# Mutational analysis of a minibinder against a DUF3052 protein

The target is a bacterial DUF3052 domain-containing protein.

Target sequence: MTELFKKLNYKNQETILVVNPPESFEVELDVISERTGIIRNLNQTGAIEFALIFLTKQAEIDTIIPEIMPKLRGDALLWMCYPKGTSKKYTCDFNRDTGWDILRNSGLESVRMVAIDSDWSALRFRKTEYIKK

Starting binder sequence: QSLWSAMFALAELLIEANDSVEIEFSGRDPRSRSEQFRRILAESPGVSAEERALFERIMRRLQ

Here is the predicted structure of the unmutated complex.
């Protein structure tokens, strides 16, 4: 298991959902595929315990969140991955301050941020019921 | 600027300066969060003087 998936708190989930990964991320997926099944389309699963969702546009967030919420099981790890401000390859086309409001209005809260690589950051959202009192 | 906006700006600054950092937002009082940001900055020797000035400017917004 790579250092990246340790940072992402992968805990031997039997499957992970990975939506729209950049080509540069495929080497990480090749490595973790020895430990877990990789599902690339939300419609191919009814239950999510670990997800990496790569996005650049507000519409992508607004579309996927209502579909993913009923499938999140338990204390699922939901990573919203978005371009760094310093990326020369990608532009983040949503407001990084308010663009997450749909998640907050859906009972999630941001709890952790890590770097995926030089182009992508990941922000973990967690069901508020699992965040300490 | 909201508390979230200030914390997010600090987290972005630190992660862009050092890919090894991991930023925790939950379960911490404001003092512990400020200590986390300052500790990470101290452990990131490649941060420029300009970036340190930006860090301090954003930290003032957290007050």
């Amino acid at each position: 298991m790579t250092e990246l998936f340790k940072k992402l708190n992968y805990k031997n989930q039997e499957t992970i959902l990975v939506v729209n990964p950049p080509e540069s991320f495929e080497v990480e997926l090749d490595v973790i595929s020895e430990r877990t099944g990789i599902i690339r389309n939300l419609n191919q699963t009814g239950a999510i315990e670990f997800a990496l969702i790569f996005l650049t546009k507000q519409a992508e967030i607004d579309t996927i969140i209502p579909e993913i919420m009923p499938k999140l099981r338990g204390d699922a790890l939901l990573w919203m991955c978005y371009p760094k401000g310093t990326s020369k390859k990608y532009t983040c086309d949503f407001n990084r301050d308010t663009g997450w409001d749909i998640l907050r209005n859906s009972g999630l809260e941001s709890v952790r941020m890590v770097a995926i690589d030089s182009d992508w950051s990941a922000l973990r959202f967690r069901k508020t019921e699992y965040i300490k009192k | 600027q909201s508390l979230w906006s200030a914390m997010f700006a600090l987290a972005e600054l630190l992660i862009e300066a050092n890919d090894s950092v991991e930023i925790e937002f939950s379960g911490r009082d404001p003092r512990s969060r400020s200590e986390q940001f300052r500790r990470i900055l101290a452990e990131s020797p490649g941060v420029s003087a300009e970036e340190r000035a930006l860090f301090e400017r954003i930290m003032r917004r957290l007050q």

All structures and binding outcomes described here are computed predictions, not measurements.

## Trial 1. A11L/F25K

The binder mutations A11L/F25K are computed to be strongly unfavorable, so the starting design remains the parent. In its first helix, A11 rests against target M113. Loop residue F25 covers target V111, R112, M113 and L123 and forms a backbone hydrogen bond with V111. The variant cannot be placed reliably. A charged lysine probably suits this largely nonpolar patch poorly, although crowding by the leucine may also contribute.

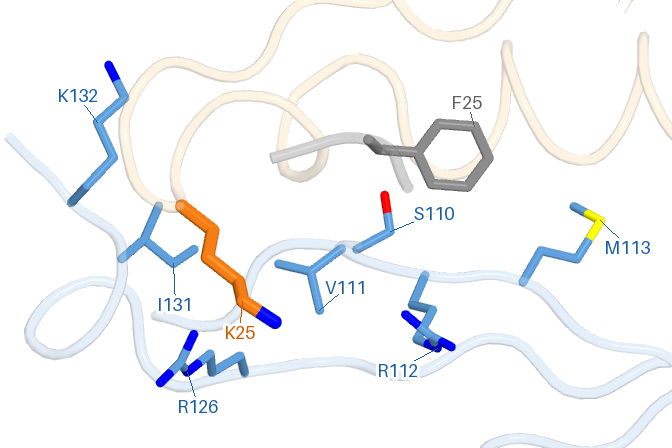
F25K overlaid on the parent's pose near target V111, R112 and M113, with the old side chain gray, the new one orange and target residues blue. Throughout, dashed lines are the polar contacts of just the one model drawn; only those that persist from model to model count as bonds in the text.

## Trial 2. D19Q/F25I/G27D

D19Q/F25I/G27D is also computed to be highly unfavorable. Of these binder loop residues, D19 forms a salt bridge with target K84, F25 covers the patch around target V111, and G27 only grazes target K132. No dependable binding mode emerges, leaving the lost charge, the branched isoleucine and the loss of glycine's flexibility all as possible causes.

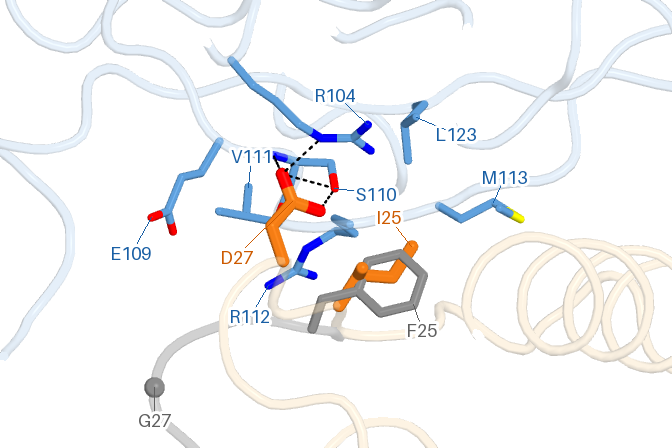
F25I and G27D, shown with target S110, V111, R112, M113 and L123.

## Trial 3. S5A/I15V

In the first helix, S5A/I15V is computed to be unfavorable and is dropped. Alanine cannot keep the hydrogen bond from binder S5 to target D97. Valine retains target M113 and A115, loses V114 and gains a backbone hydrogen bond to K84, while binder D19 loses contact with target A115. This trial cannot apportion the cost between the mutations.

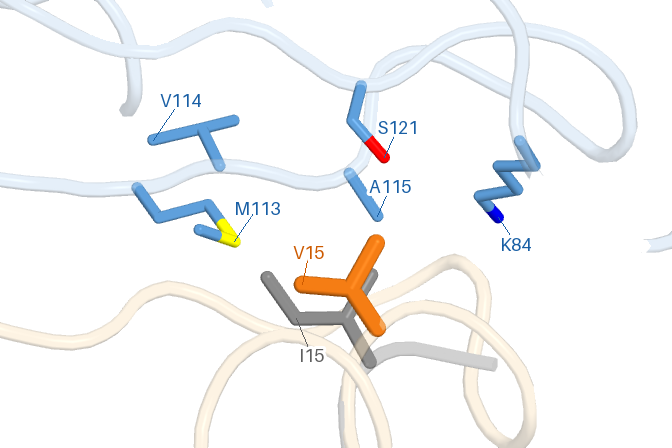
I15V beside target K84, M113, V114 and A115.

## Trial 4. S5Y/F8D

The computed effect of S5Y/F8D is severely unfavorable. In the parent helix, S5 bonds to target D97 and F8 lies against target Y82, R96 and M113; the variant has no trustworthy pose. Aspartate plausibly removes nonpolar packing and brings a like charge near target D97, though the bulky tyrosine could also interfere.

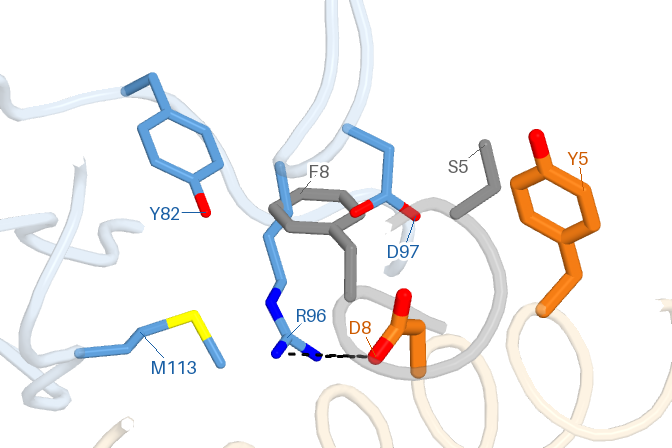
F8D and S5Y with target Y82, R96, D97 and M113.

## Trial 5. E16D

E16D alone is computed to be favorable, and the variant becomes the parent. At the end of the first helix, glutamate touches target K84 and T86 and bonds to the G85 backbone, whereas the shorter aspartate keeps only T86. Binder E24 gains contact with target R112, and binder D19 loses target A115. The shorter acid may fit this target loop more easily, but the contacts do not clearly explain the gain.

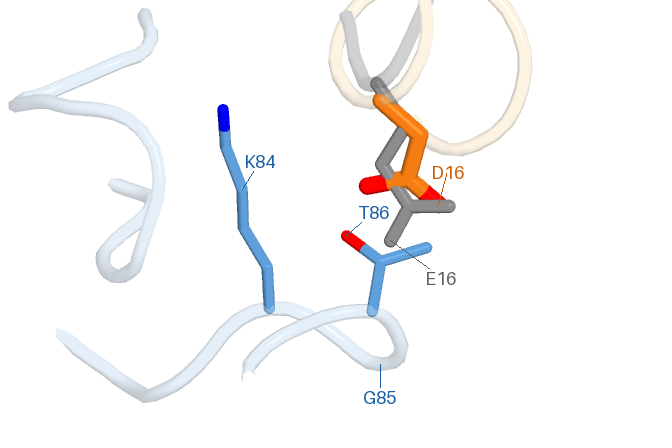
E16D next to target K84, G85 and T86.

## Trial 6. D16H/D19Q/R28W

Against the new parent, D16H/D19Q/R28W is computed to be strongly unfavorable. Histidine bonds to target T86, glutamine exchanges the salt bridge with target K84 for contacts with A115, D117 and S118, and the loop tryptophan scarcely reaches target K133. Farther away, binder W4 loses contacts with target D97, R104 and S110. Removing both acids near target K84 may cost more than the new contacts return.

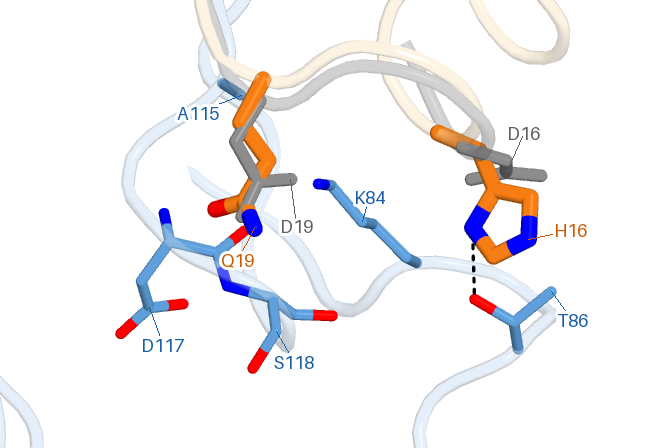
D19Q and D16H with target K84, T86, D117 and S118.

## Trial 7. D19S/I23L

D19S/I23L gives a markedly unfavorable computed result. The parent's D19 pairs with target K84, and its strand residue I23 bonds backbone to backbone with target M113. The variant's placement is too uncertain to interpret. Serine removes the charge and leucine favors strands less than isoleucine does, so either could be responsible.

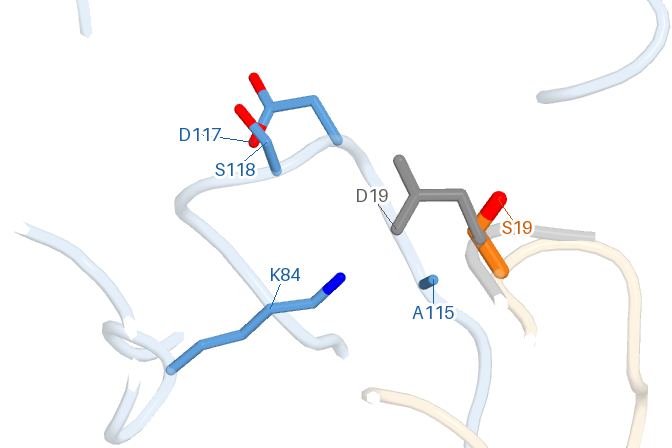
D19S near target K84, A115, D117 and S118.

## Trial 8. S5A

On its own, S5A is computed to be unfavorable, and serine stays. Without the hydroxyl, this helix position loses its hydrogen bond to target D97 and merely brushes it. Binder F8, E12 and E24 also lose packing against target D97, R96 and R112, respectively. In this parent, the serine appears to help seat the helix.

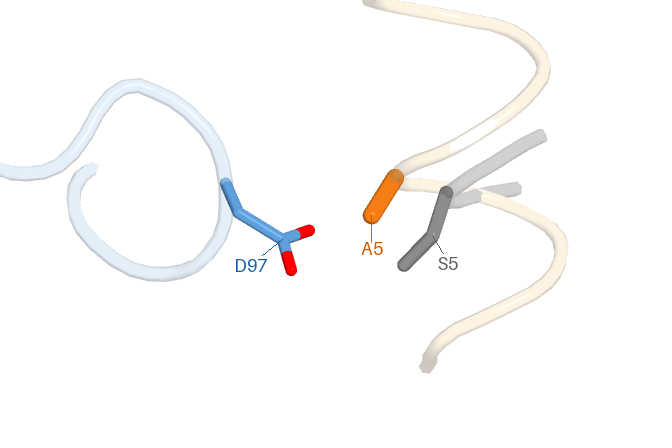
S5A opposite target D97.

## Trial 9. W4N/E12N

The helix mutations W4N/E12N are computed to be favorable, and both are carried forward. Binder W4 bonds to target D97 and lies against R104, S110 and L123, whereas N4 makes no lasting contact. Binder N12 replaces a salt bridge to target R96 with hydrogen bonds to Y82, D97 and the R96 backbone.

Binder F8 shifts from target R96 and M113 to W100, S110 and L123, and binder S5 releases target D97. A neutral amide, able to donate and accept hydrogen bonds, plausibly suits position 12, although the mutations are not separated here.

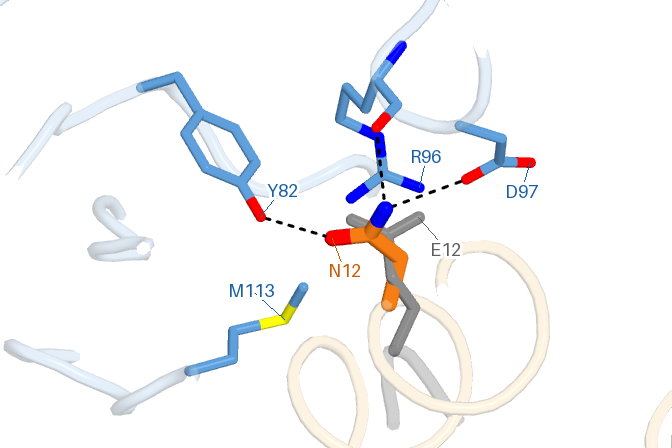
E12N among target Y82, R96, D97 and M113.

## Trial 10. Q1V/F8M/I15H

Q1V/F8M/I15H is computed to be very unfavorable and is discarded. Binder position 1 stays off the interface, and methionine keeps target D97 and L123 but loses W100 and S110. Histidine gains a hydrogen bond to target S121 while giving up K84. Binder D16 and N18 also lose backbone hydrogen bonds to target T86 and K84, suggesting that the polar ring may disturb the fit along this loop.

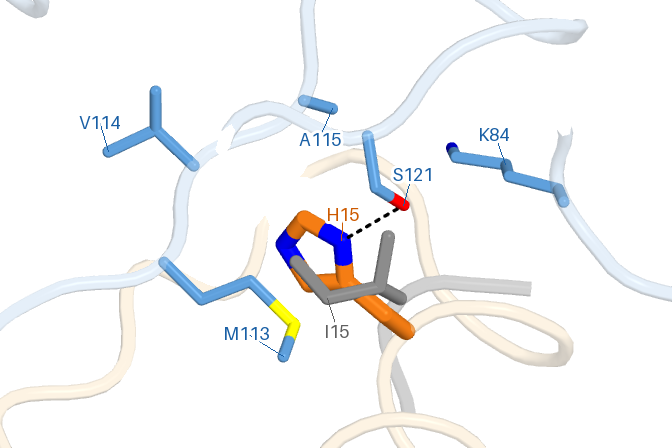
I15H with target K84, M113, A115 and S121.

## Trial 11. N18F/S20Q/I23Y

For N18F/S20Q/I23Y, the computed outcome is strongly unfavorable. The parent uses these residues through their backbones: loop residues N18 and S20 bond to target K84 and K7, and strand residue I23 to target M113. Larger side chains might disrupt this close approach, but there is no credible model of the variant complex to confirm it.

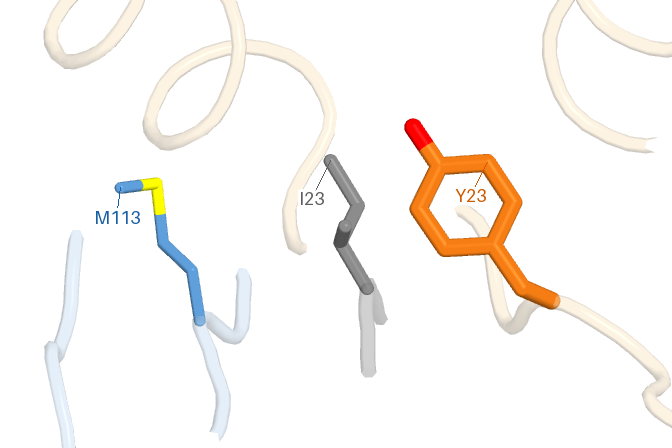
I23Y superimposed on the parent's pose beside target M113.

## Trial 12. I15V/F25L

I15V/F25L is computed to be favorable and supplies the next parent. Valine keeps target M113, V114 and A115 and the backbone bond to K84, while trading K84 packing for S121. Leucine preserves target S110, V111 and R112, including the V111 backbone bond, but no longer reaches M113 or L123. Smaller nonpolar residues apparently suffice. Since I15V also belongs to the unfavorable pair in trial 3, its own contribution is uncertain.

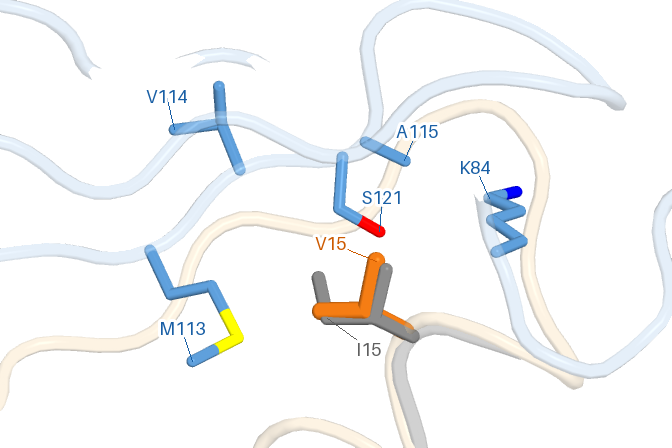
I15V against target M113, V114, A115 and S121.

## Trial 13. D16E

The reversion D16E is computed to be strongly unfavorable, so aspartate is retained. Both acids touch target K84 and T86, bond to the G85 backbone and form a salt bridge with R96. With glutamate, the backbone bond to target T86 disappears, binder V15 and D19 lose target S121 and S118, and D19 gains a bond to target K7. These modest changes hardly explain so large a penalty, but the preference for the shorter acid agrees with trial 5.

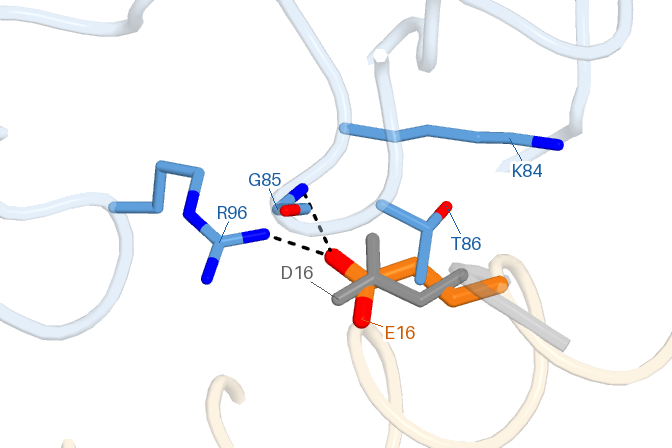
D16E beside target K84, G85, T86 and R96.

## Trial 14. Q1M/F8L/E51R

Together, Q1M/F8L/E51R are computed to be favorable, and all enter the parent. Neither binder position 1 nor position 51, in the third helix, contacts the target steadily. Leucine keeps target D97 and L123 while losing W100 and S110, and binder N4 and V15 gain packing against target R104 and K84. A compact side chain may let the helix settle, though the distant mutations, including a charge reversal, could also matter.

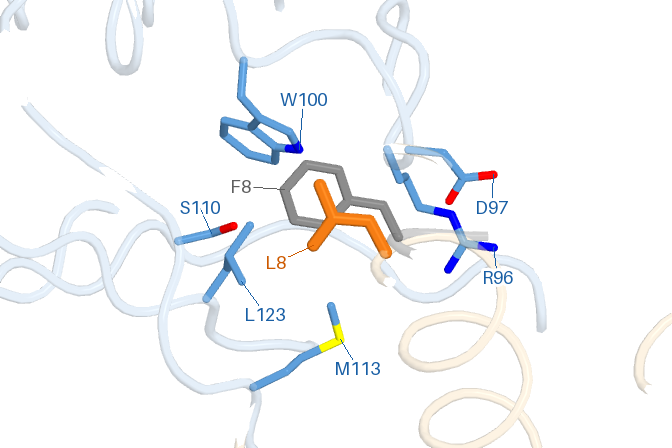
F8L with target D97, W100, S110 and L123.

## Trial 15. N12E

Restoring glutamate through N12E is computed to be unfavorable, leaving the parent unchanged. The hydrogen bond to target Y82 survives, but those to D97 and the R96 backbone do not. Binder S5 regains its bond to target D97, while binder N4, A9 and V15 lose contacts. This supports a need for a hydrogen-bond donor at position 12, which a charged carboxylate cannot supply.

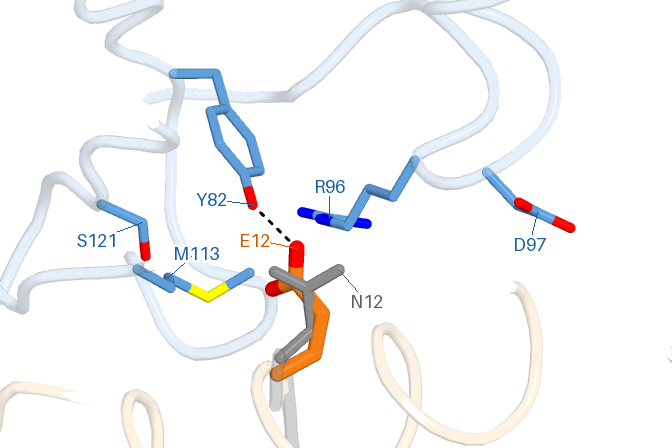
N12E facing target Y82, R96, D97 and M113.

## Trial 16. L25G

L25G is computed to be highly unfavorable and is not adopted. Glycine loses both the packing against target S110, V111 and R112 and the backbone bond to V111. The binder shifts, loosening N12 from target R96 and V15 from target K84, despite new contacts such as a salt bridge between binder D16 and K84. The leucine side chain probably anchors this loop against the target strand.

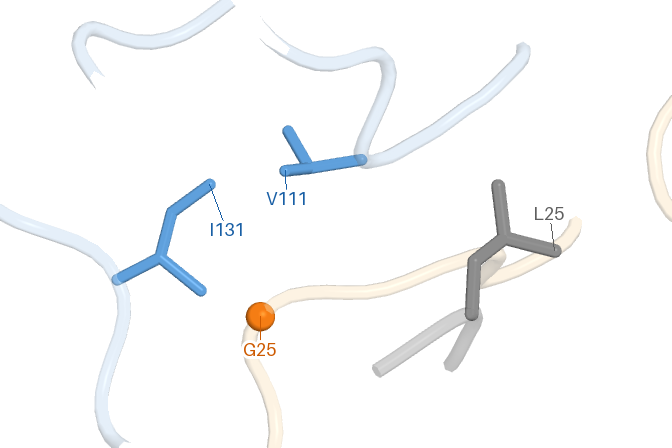
L25G near target V111 and I131, with the parent overlaid on the new pose.

## The final design and the target's preferences

The best design comes from trial 14 and carries Q1M/W4N/F8L/E12N/I15V/E16D/F25L/E51R. It is computed to be far more favorable than the start, and its interface is predicted with confidence.

Final binder sequence: MSLNSAMLALANLLVDANDSVEIELSGRDPRSRSEQFRRILAESPGVSAERRALFERIMRRLQ

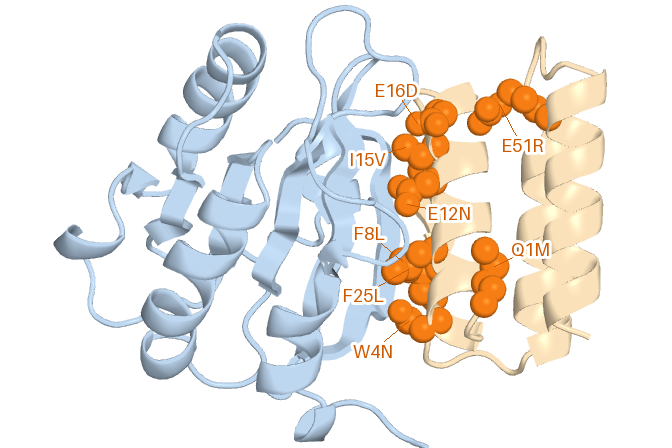
The final complex, with the target pale blue, the binder pale orange and side chains that differ from the start as orange spheres.

Along the binder's first helix, the predictions favor compact nonpolar residues: L8 against target L123, and A11 and V15 against target M113. Beside them they favor short polar side chains, the preferences best supported by single mutations. Binder N12 bonds to target Y82, R96 and D97, and binder D16 engages target G85, T86 and R96.

Beyond the helix, the favored design keeps an acid at position 19 for target K84, and acids at 22 and 24 for target R112. The backbones of binder V21, I23, L25 and S26 pair with the target strand at A115, M113 and V111, with leucine or phenylalanine as the apparent anchor at 25.

The predictions argue against glutamate at binder positions 12 and 16, glycine at 25, and alanine at 5 where serine bonds to target D97. Less certainly, because the mutations come in combinations, they disfavor charge at 8 or 25, isoleucine at 25, histidine at 15 or 16, a neutral residue at 19, and replacement of I23.